# Mutations at the interface of a nanobody and a Nudix hydrolase domain

The target was a Nudix hydrolase domain-containing protein from a Chitinophagaceae bacterium. The site combined strand residues, an adjoining loop and the C-terminal region. No experiment was performed, so all structures and binding outcomes are computed predictions.

Target sequence: MINQDGRILIRAGGGLVVNEKGEVLFMFRRGKWDLPKGKLDPGETLEACALREVTEETGVQKPELIKFLLITEHEYEERGLAIRKKTYWYLMKTNSHQPLVPQFEEDITELKWIGPDDYKIVQQNTYPGIIEVLKAGGIFY

Starting nanobody (VHH): QVQLQESGGGLVQPGGSLRLSCAASGSISSINIVGWYRQPPGKQREWVATIFPNGSTSYADSVKGRFAISRDNAKNTVYLQMNDLKPEDTAVYYCNAASMFDQSWGQGTQVTVSS

Backbone model:
């Protein structure tokens, strides 16, 4: 889909996934800590997309959707095409007692529950857009 | 920057009750996950209870059925009702926005359960 400024619009859904202990699920991908997210499929709602992508990328089963947080945007060029990606972020609850399965096909090499005592791991090595999501979830200032 | 302040601790006999308060300074209408934690004497801080924005709650096994976390959005305050208190509940209790990466822990509120 091309928006009015000539860029291809890609919509994605992502999850700020928090367990019962208040720890956030992060994934290590391509040298940085990131949150699970992925592109919207045809006919899918953004909520369903976010839930599906969380399960696919992390193995978390049936996360509970709590609320919408925000939209992050970034623009990039891929193979000569100008792209605007809008990621719709949702707060989700799950439990800590389940296996985590990183989706290696998406370059996810590690999954980690990160809590308040370990905050520097993410703060030192993540994307600015992820900081915005954490702030919207009331987790990071 | 939001600050959370604990209060309501004290000395209580086994079987007694206390209600802890976690009051926020500043606006936390978008802050949604609040947890209670405790540090027993000589031990590391441990998780006690969490409340989510939709009212969903979770508890550590050691306090299930005895403690209840609740939220009063109008007062910008989270409570921990502690019933049937036991000597092992003795600790400094802290509230924190769950996974607040850039805030230090507050001073906490002391709960002592002693006969």

Numbering runs sequentially along each chain, without an antibody scheme. All mutations were made in the binder's working design, meaning the best so far, initially the starting nanobody.

## 1. I31M/I33D/S99H

In CDR1, Ile31 rested on target Gly138 and Ile33 on target Val18, while Ser99 in CDR3 grazed target Gly22, Val24 and Ile139. The mutations yielded a much looser predicted binder. No reliable pose emerged. A charge beside hydrophobic Val18 may have been costly, but no mutation was isolated.

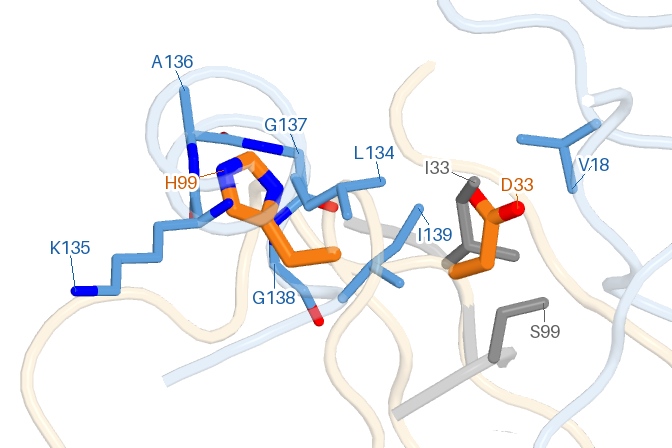
S99H and I33D overlaid on the earlier pose near target Val18 and Ile139, with old side chains gray, new ones orange and target residues blue. These views use one predicted model apiece and draw its polar contacts as dashes; only those that persist from model to model count as bonds in the text.

## 2. S58D/A98G/S99Q

Ser58 in CDR2 lay against target Glu20 and hydrogen-bonded to target Lys93; Ala98 and Ser99 only brushed the target around Gly22 and Ile139. Carrying these mutations, the binder was probably much stronger, and it became the working design. Asp58 formed a salt bridge with Lys93, Gln99 paired backbones with Ile139, and Gly98 made little contact. Binder Asn32 also reached target Gly137 and Gly138, and binder Asn96 met target Pro116. Charge pairing and a closer CDR3 fit could both have contributed.

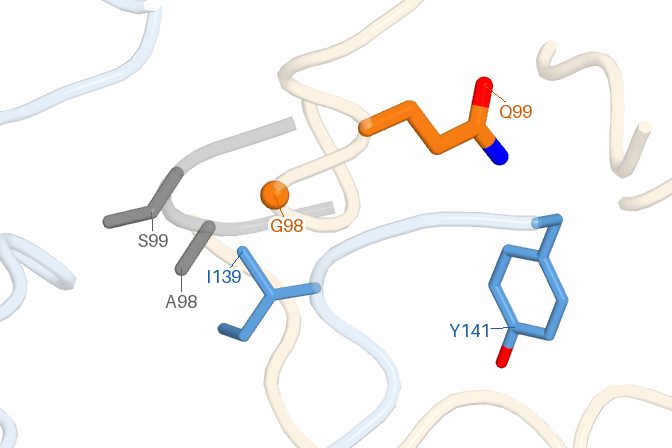
S99Q and A98G near target Ile139 and Tyr141, with the old binder overlaid on the new pose.

## 3. G98R

Gly98 lightly touched target Gly138 and Ile139. Arginine here was likely far poorer for binding. It hydrogen-bonded to the backbone of target Lys21 and lay against target Gly22 and Pro116, but the pose shifted, and binder Tyr37 lost its own bond to Lys21. The long side chain probably required too much room.

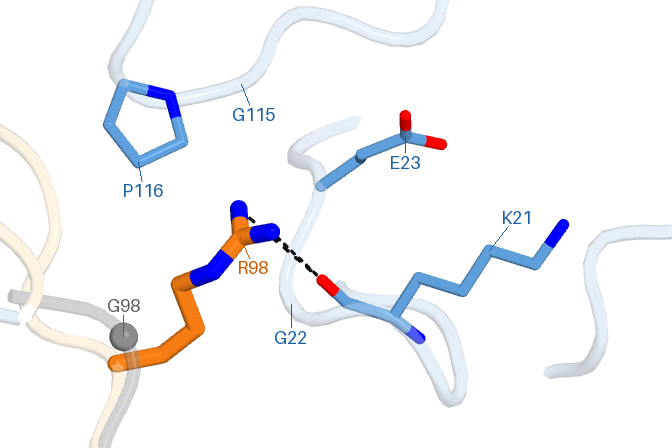
G98R near target Lys21, Gly22 and Pro116, with the old binder overlaid on the new pose.

## 4. I33L

Ile33 packed against target Val18 and Leu91. I33L yielded a much looser predicted binder. Leucine only skimmed target Val18, Gly22 and Ile139, and binder Asn32 and Asn96 lost contacts. Since the two residues are isomers, the patch appeared to need isoleucine's branching as well as its hydrophobicity.

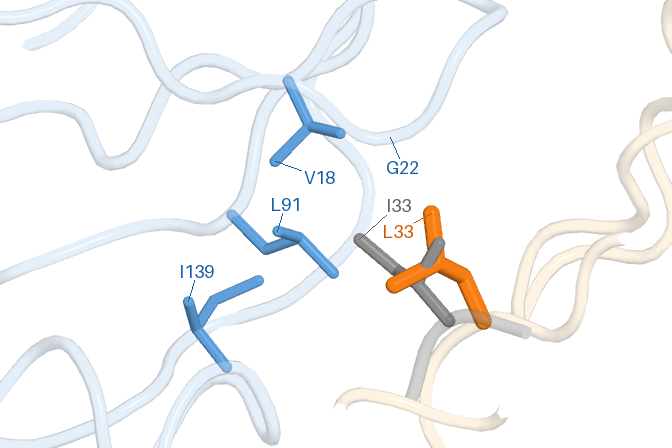
I33L beside target Val18, Gly22, Leu91 and Ile139.

## 5. I33H/N54G/N96T

Ile33 covered target Val18 and Leu91, Asn54 in CDR2 touched target Ile66, and Asn96 in CDR3 met target Pro116. With these mutations, the binder was probably far weaker than the working design. It had no dependable pose. Polar histidine may have suited the hydrophobic patch poorly, although all three positions could have mattered.

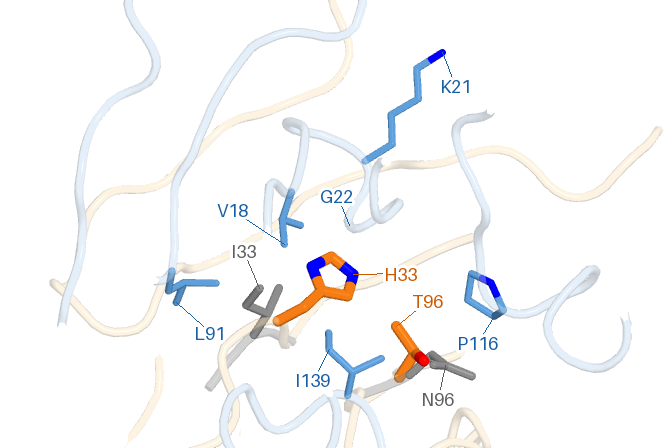
I33H and N96T overlaid on the earlier pose near target Val18, Leu91 and Pro116.

## 6. F52Y/S56K/N96G

In CDR2, Phe52 lay on target Val18 and Lys93, and Ser56 hydrogen-bonded to that lysine; Asn96 touched target Pro116. This combination was likely a far poorer binder. Its placement was uncertain. Repulsion between Lys56 and target Lys93 was one plausible cause, inseparable here from the other mutations.

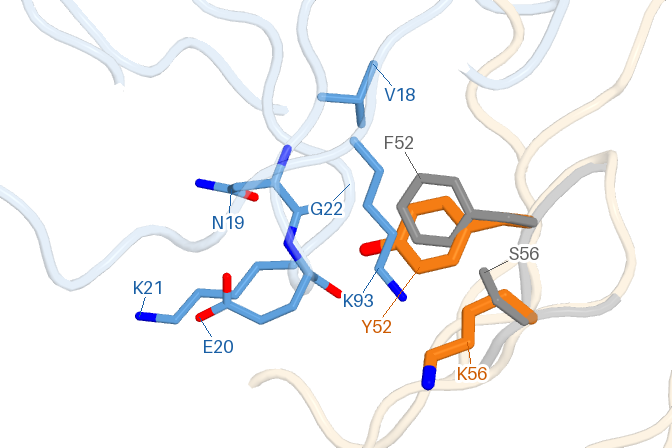
F52Y and S56K overlaid on the earlier pose near target Val18, Glu20 and Lys93.

## 7. M100R

Met100 in CDR3 rested on target Phe140. M100R yielded a tighter predicted binder, which became the working design. Arg100 packed against target Tyr141, while binder Asn32 lost its packing on target Gly137 and Gly138. Arginine can lie favorably along an aromatic ring while keeping its charge solvated, which may explain the gain.

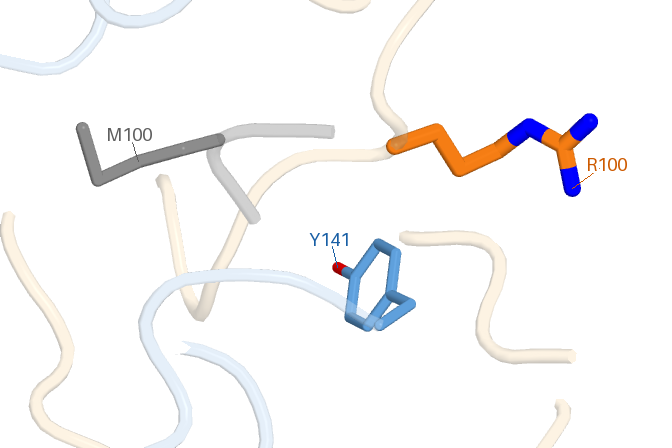
M100R beside target Tyr141, with the old binder overlaid on the new pose.

## 8. P53M/N96V/A97R

Pro53 in CDR2 sat on target Leu91, Asn96 touched target Pro116, and Ala97 grazed target Gly138 and Tyr141. The mutated binder was probably much weaker than the working design. Met53 met target Lys67, Arg97 reached Tyr141, and Val96 made no lasting contact. The pose shifted, breaking the salt bridge from framework Arg45 to target Asp117 and the Ser56 hydrogen bond to target Lys93. These losses may have outweighed the new packing.

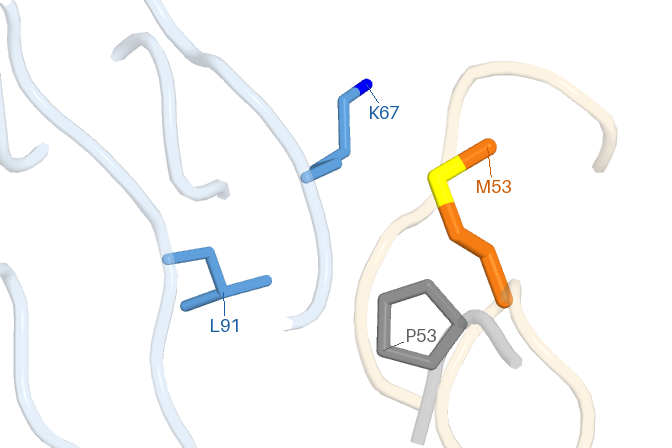
P53M beside target Lys67 and Leu91.

## 9. D58S/Q99A/F101Y

Asp58 paired with target Lys93, Gln99 made backbone hydrogen bonds with target Ile139 and Tyr141, and Phe101 in CDR3 packed on target Gln123, Ile131 and Phe140. This design was likely a poorer binder than the working design. Ser58 reduced the salt bridge to a hydrogen bond. Ala99 touched target Tyr119 and kept the bond with Ile139 but not Tyr141, and Tyr101 had no stable contact. Any of these losses could have been responsible.

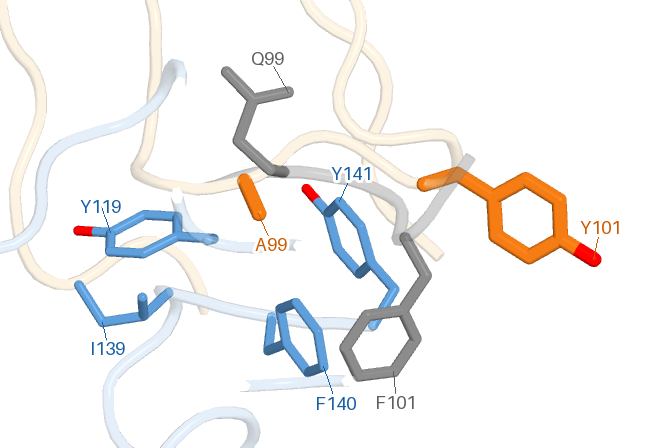
F101Y and Q99A near target Tyr119, Ile139 and Phe140, with the old binder overlaid on the new pose.

## 10. G98L

The Gly98 backbone hydrogen-bonded to target Tyr141. G98L yielded a far looser predicted binder. Leu98 touched target Gly22 and paired backbones with target Ile139, but binder Asn96, Phe101 and Trp105 lost packing on target Pro116, Ile131 and Asp117, respectively. As with arginine, added bulk seemed to unseat neighboring residues.

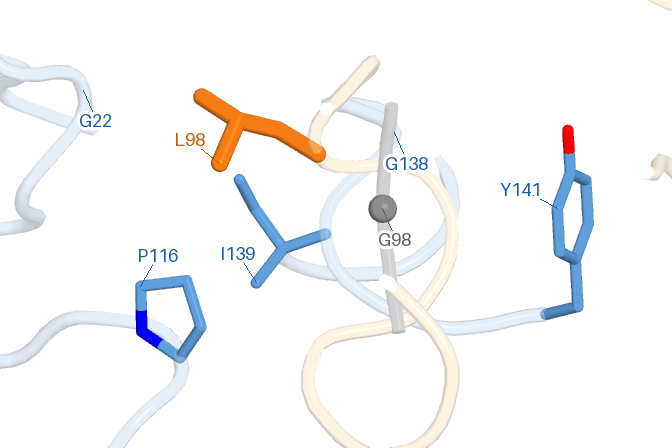
G98L among target Gly22, Pro116, Ile139 and Tyr141.

## 11. I31V/Q99L/R100V

Ile31 lay against target Lys67, Gln99 paired backbones with target Ile139 and Tyr141, and Arg100 rested on Tyr141. Carrying these mutations, the binder was probably weaker than the working design. Both valines made only glancing contact. Leu99 packed on target Gly22, Val24, Tyr119 and Ile139 without the backbone bonds, and binder Asn96 and Phe101 lost contacts. Extra hydrophobic packing apparently did not compensate.

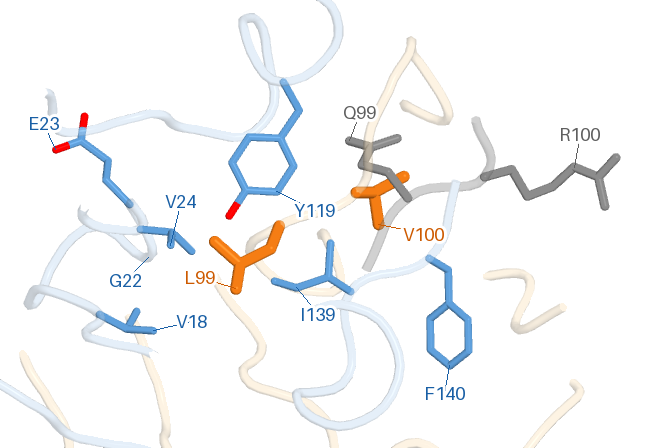
Q99L and R100V near target Val24, Tyr119 and Ile139, with the old binder overlaid on the new pose.

## 12. N32D

Asn32 in CDR1 hydrogen-bonded to the backbone of target Gly138. Aspartate here was likely far poorer for binding. It formed a salt bridge with target Lys67 instead, and the pose shifted. Lacking asparagine's hydrogen-bond donor, it may have traded a well-placed bond for a charge pair that displaced the binder.

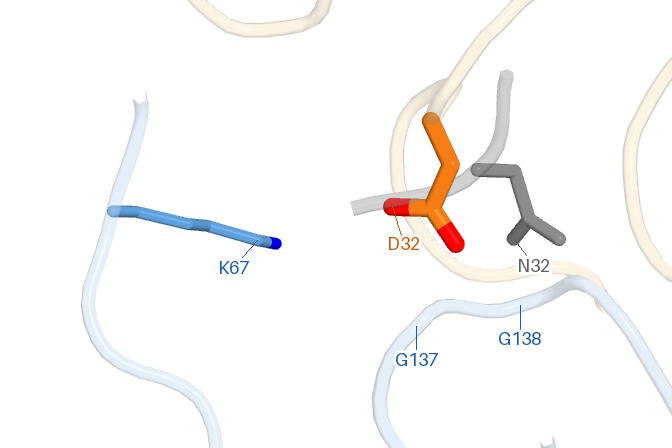
N32D beside target Lys67, Gly137 and Gly138.

## 13. F52L

Phe52 spanned target Val18, Ile66 and Lys93. F52L yielded a much looser predicted binder. No convincing pose was found. Leucine was perhaps unable to cover this surface as the flat phenyl ring did.

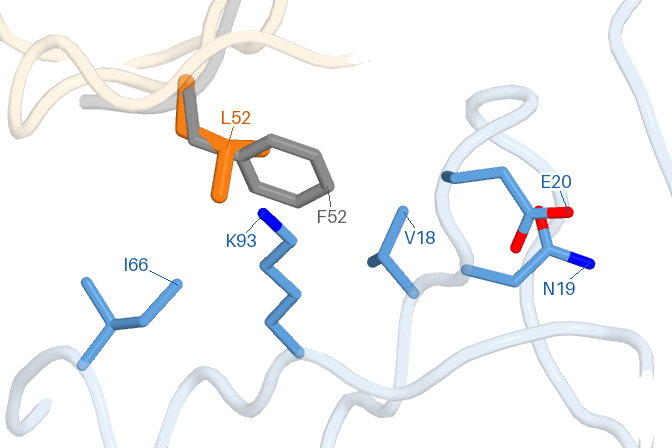
F52L overlaid on the earlier pose near target Val18, Ile66 and Lys93.

## 14. I31Y/P53G/F101G

Ile31 touched target Lys67, Pro53 target Leu91, and Phe101 target Gln123, Ile131 and Phe140. With these mutations, the binder was probably far weaker. None of the new residues held a contact, and framework Val2 left target Tyr141, although binder Asn32 gained contacts with Leu91 and target Gly137. The glycines removed hydrophobic surface and may have made both loops more flexible.

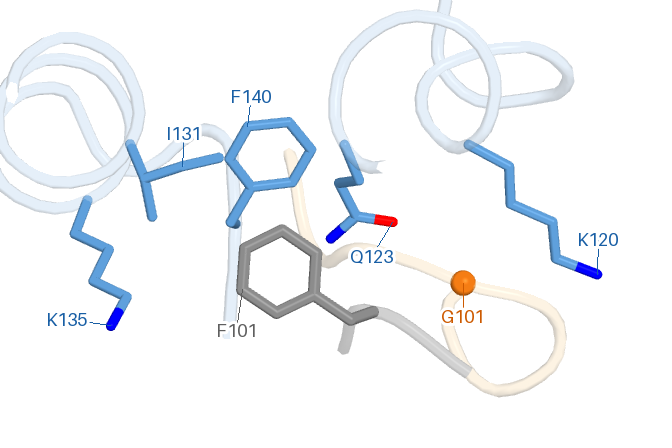
F101G near target Gln123, Ile131 and Phe140.

## 15. N54Q

Asn54 hydrogen-bonded to target Glu64 and packed against target Ile66. Glutamine here likely made a far poorer binder. The complex could not be modelled with confidence. Because the amide was retained, the extra methylene may have carried it out of bonding position.

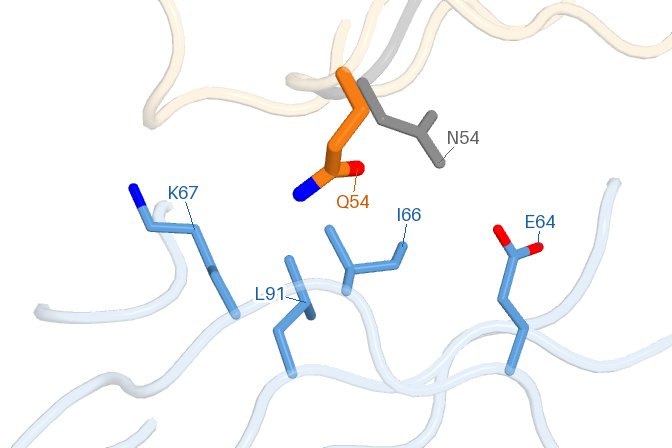
N54Q overlaid on the earlier pose near target Glu64 and Ile66.

## 16. I31V/D58N/G98T

Ile31 met target Lys67, Asp58 formed its salt bridge with target Lys93, and the Gly98 backbone bonded to target Tyr141. The mutations yielded a much looser predicted binder. Val31 kept its contact, Asn58 offered only a hydrogen bond to Lys93, and Thr98 bonded to the backbone of target Gly138 and touched target Ile139. Both the lost charge and crowding at position 98 were plausible causes.

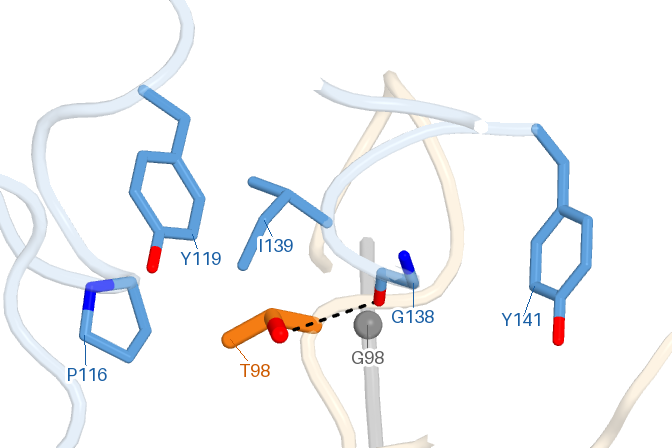
G98T near target Gly138, Ile139 and Tyr141.

## 17. F52Y

Phe52 lay across target Val18, Ile66 and Lys93. Carrying F52Y alone, the binder was probably far weaker than the working design. It adopted a different pose, with Tyr52 on target Leu70. The original site seemed unable to accommodate the hydroxyl, which may also have affected design 6.

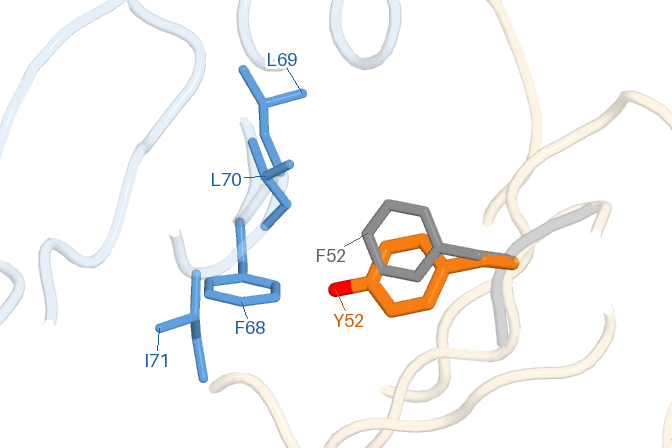
F52Y near target Phe68, Leu69, Leu70 and Ile71, with the old binder overlaid on the new pose.

## Final design and what the predictions favored

Design 7, carrying S58D/A98G/S99Q/M100R, was the best overall. Its interface was modelled with confidence, and it was predicted to bind far better than the starting nanobody.

Final sequence: QVQLQESGGGLVQPGGSLRLSCAASGSISSINIVGWYRQPPGKQREWVATIFPNGSTDYADSVKGRFAISRDNAKNTVYLQMNDLKPEDTAVYYCNAGQRFDQSWGQGTQVTVSS

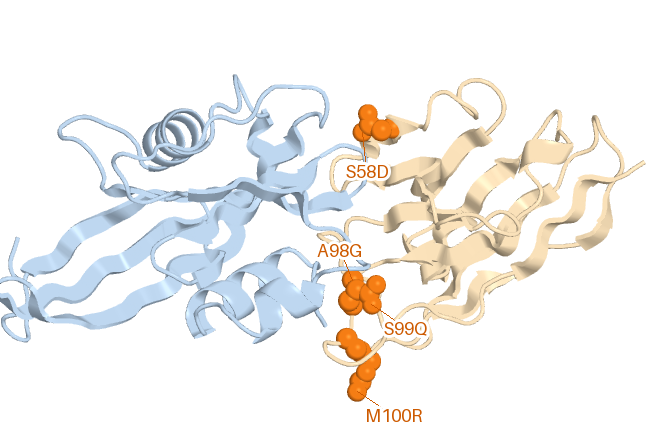
The final complex, with the target pale blue, the binder pale orange and side chains differing from the start as orange spheres.

The predictions favored exact shape over target Val18, Ile66 and Leu91: a branched Ile33, an unsubstituted Phe52 ring and a short Asn54 amide reaching target Glu64. Near target Lys93 they favored Ser56 and acidic Asp58, although these, like Pro53, were changed only in combinations. Framework Tyr37 and Trp47 held target Glu20 and Lys21 between them, while Arg45 and Trp105 engaged target Asp117; none was varied.

Along the target's C-terminus, the preferred binder had neutral Asn32 bonding to target Gly138, minimal bulk at Gly98, backbone pairing through Gln99, Arg100 against target Tyr141 and Phe101 against target Ile131 and Phe140. The predictions argued against bulky residues at position 98, an acid at position 32, and even conservative swaps at positions 33, 52 and 54. New contacts were generally worth little when they displaced established ones.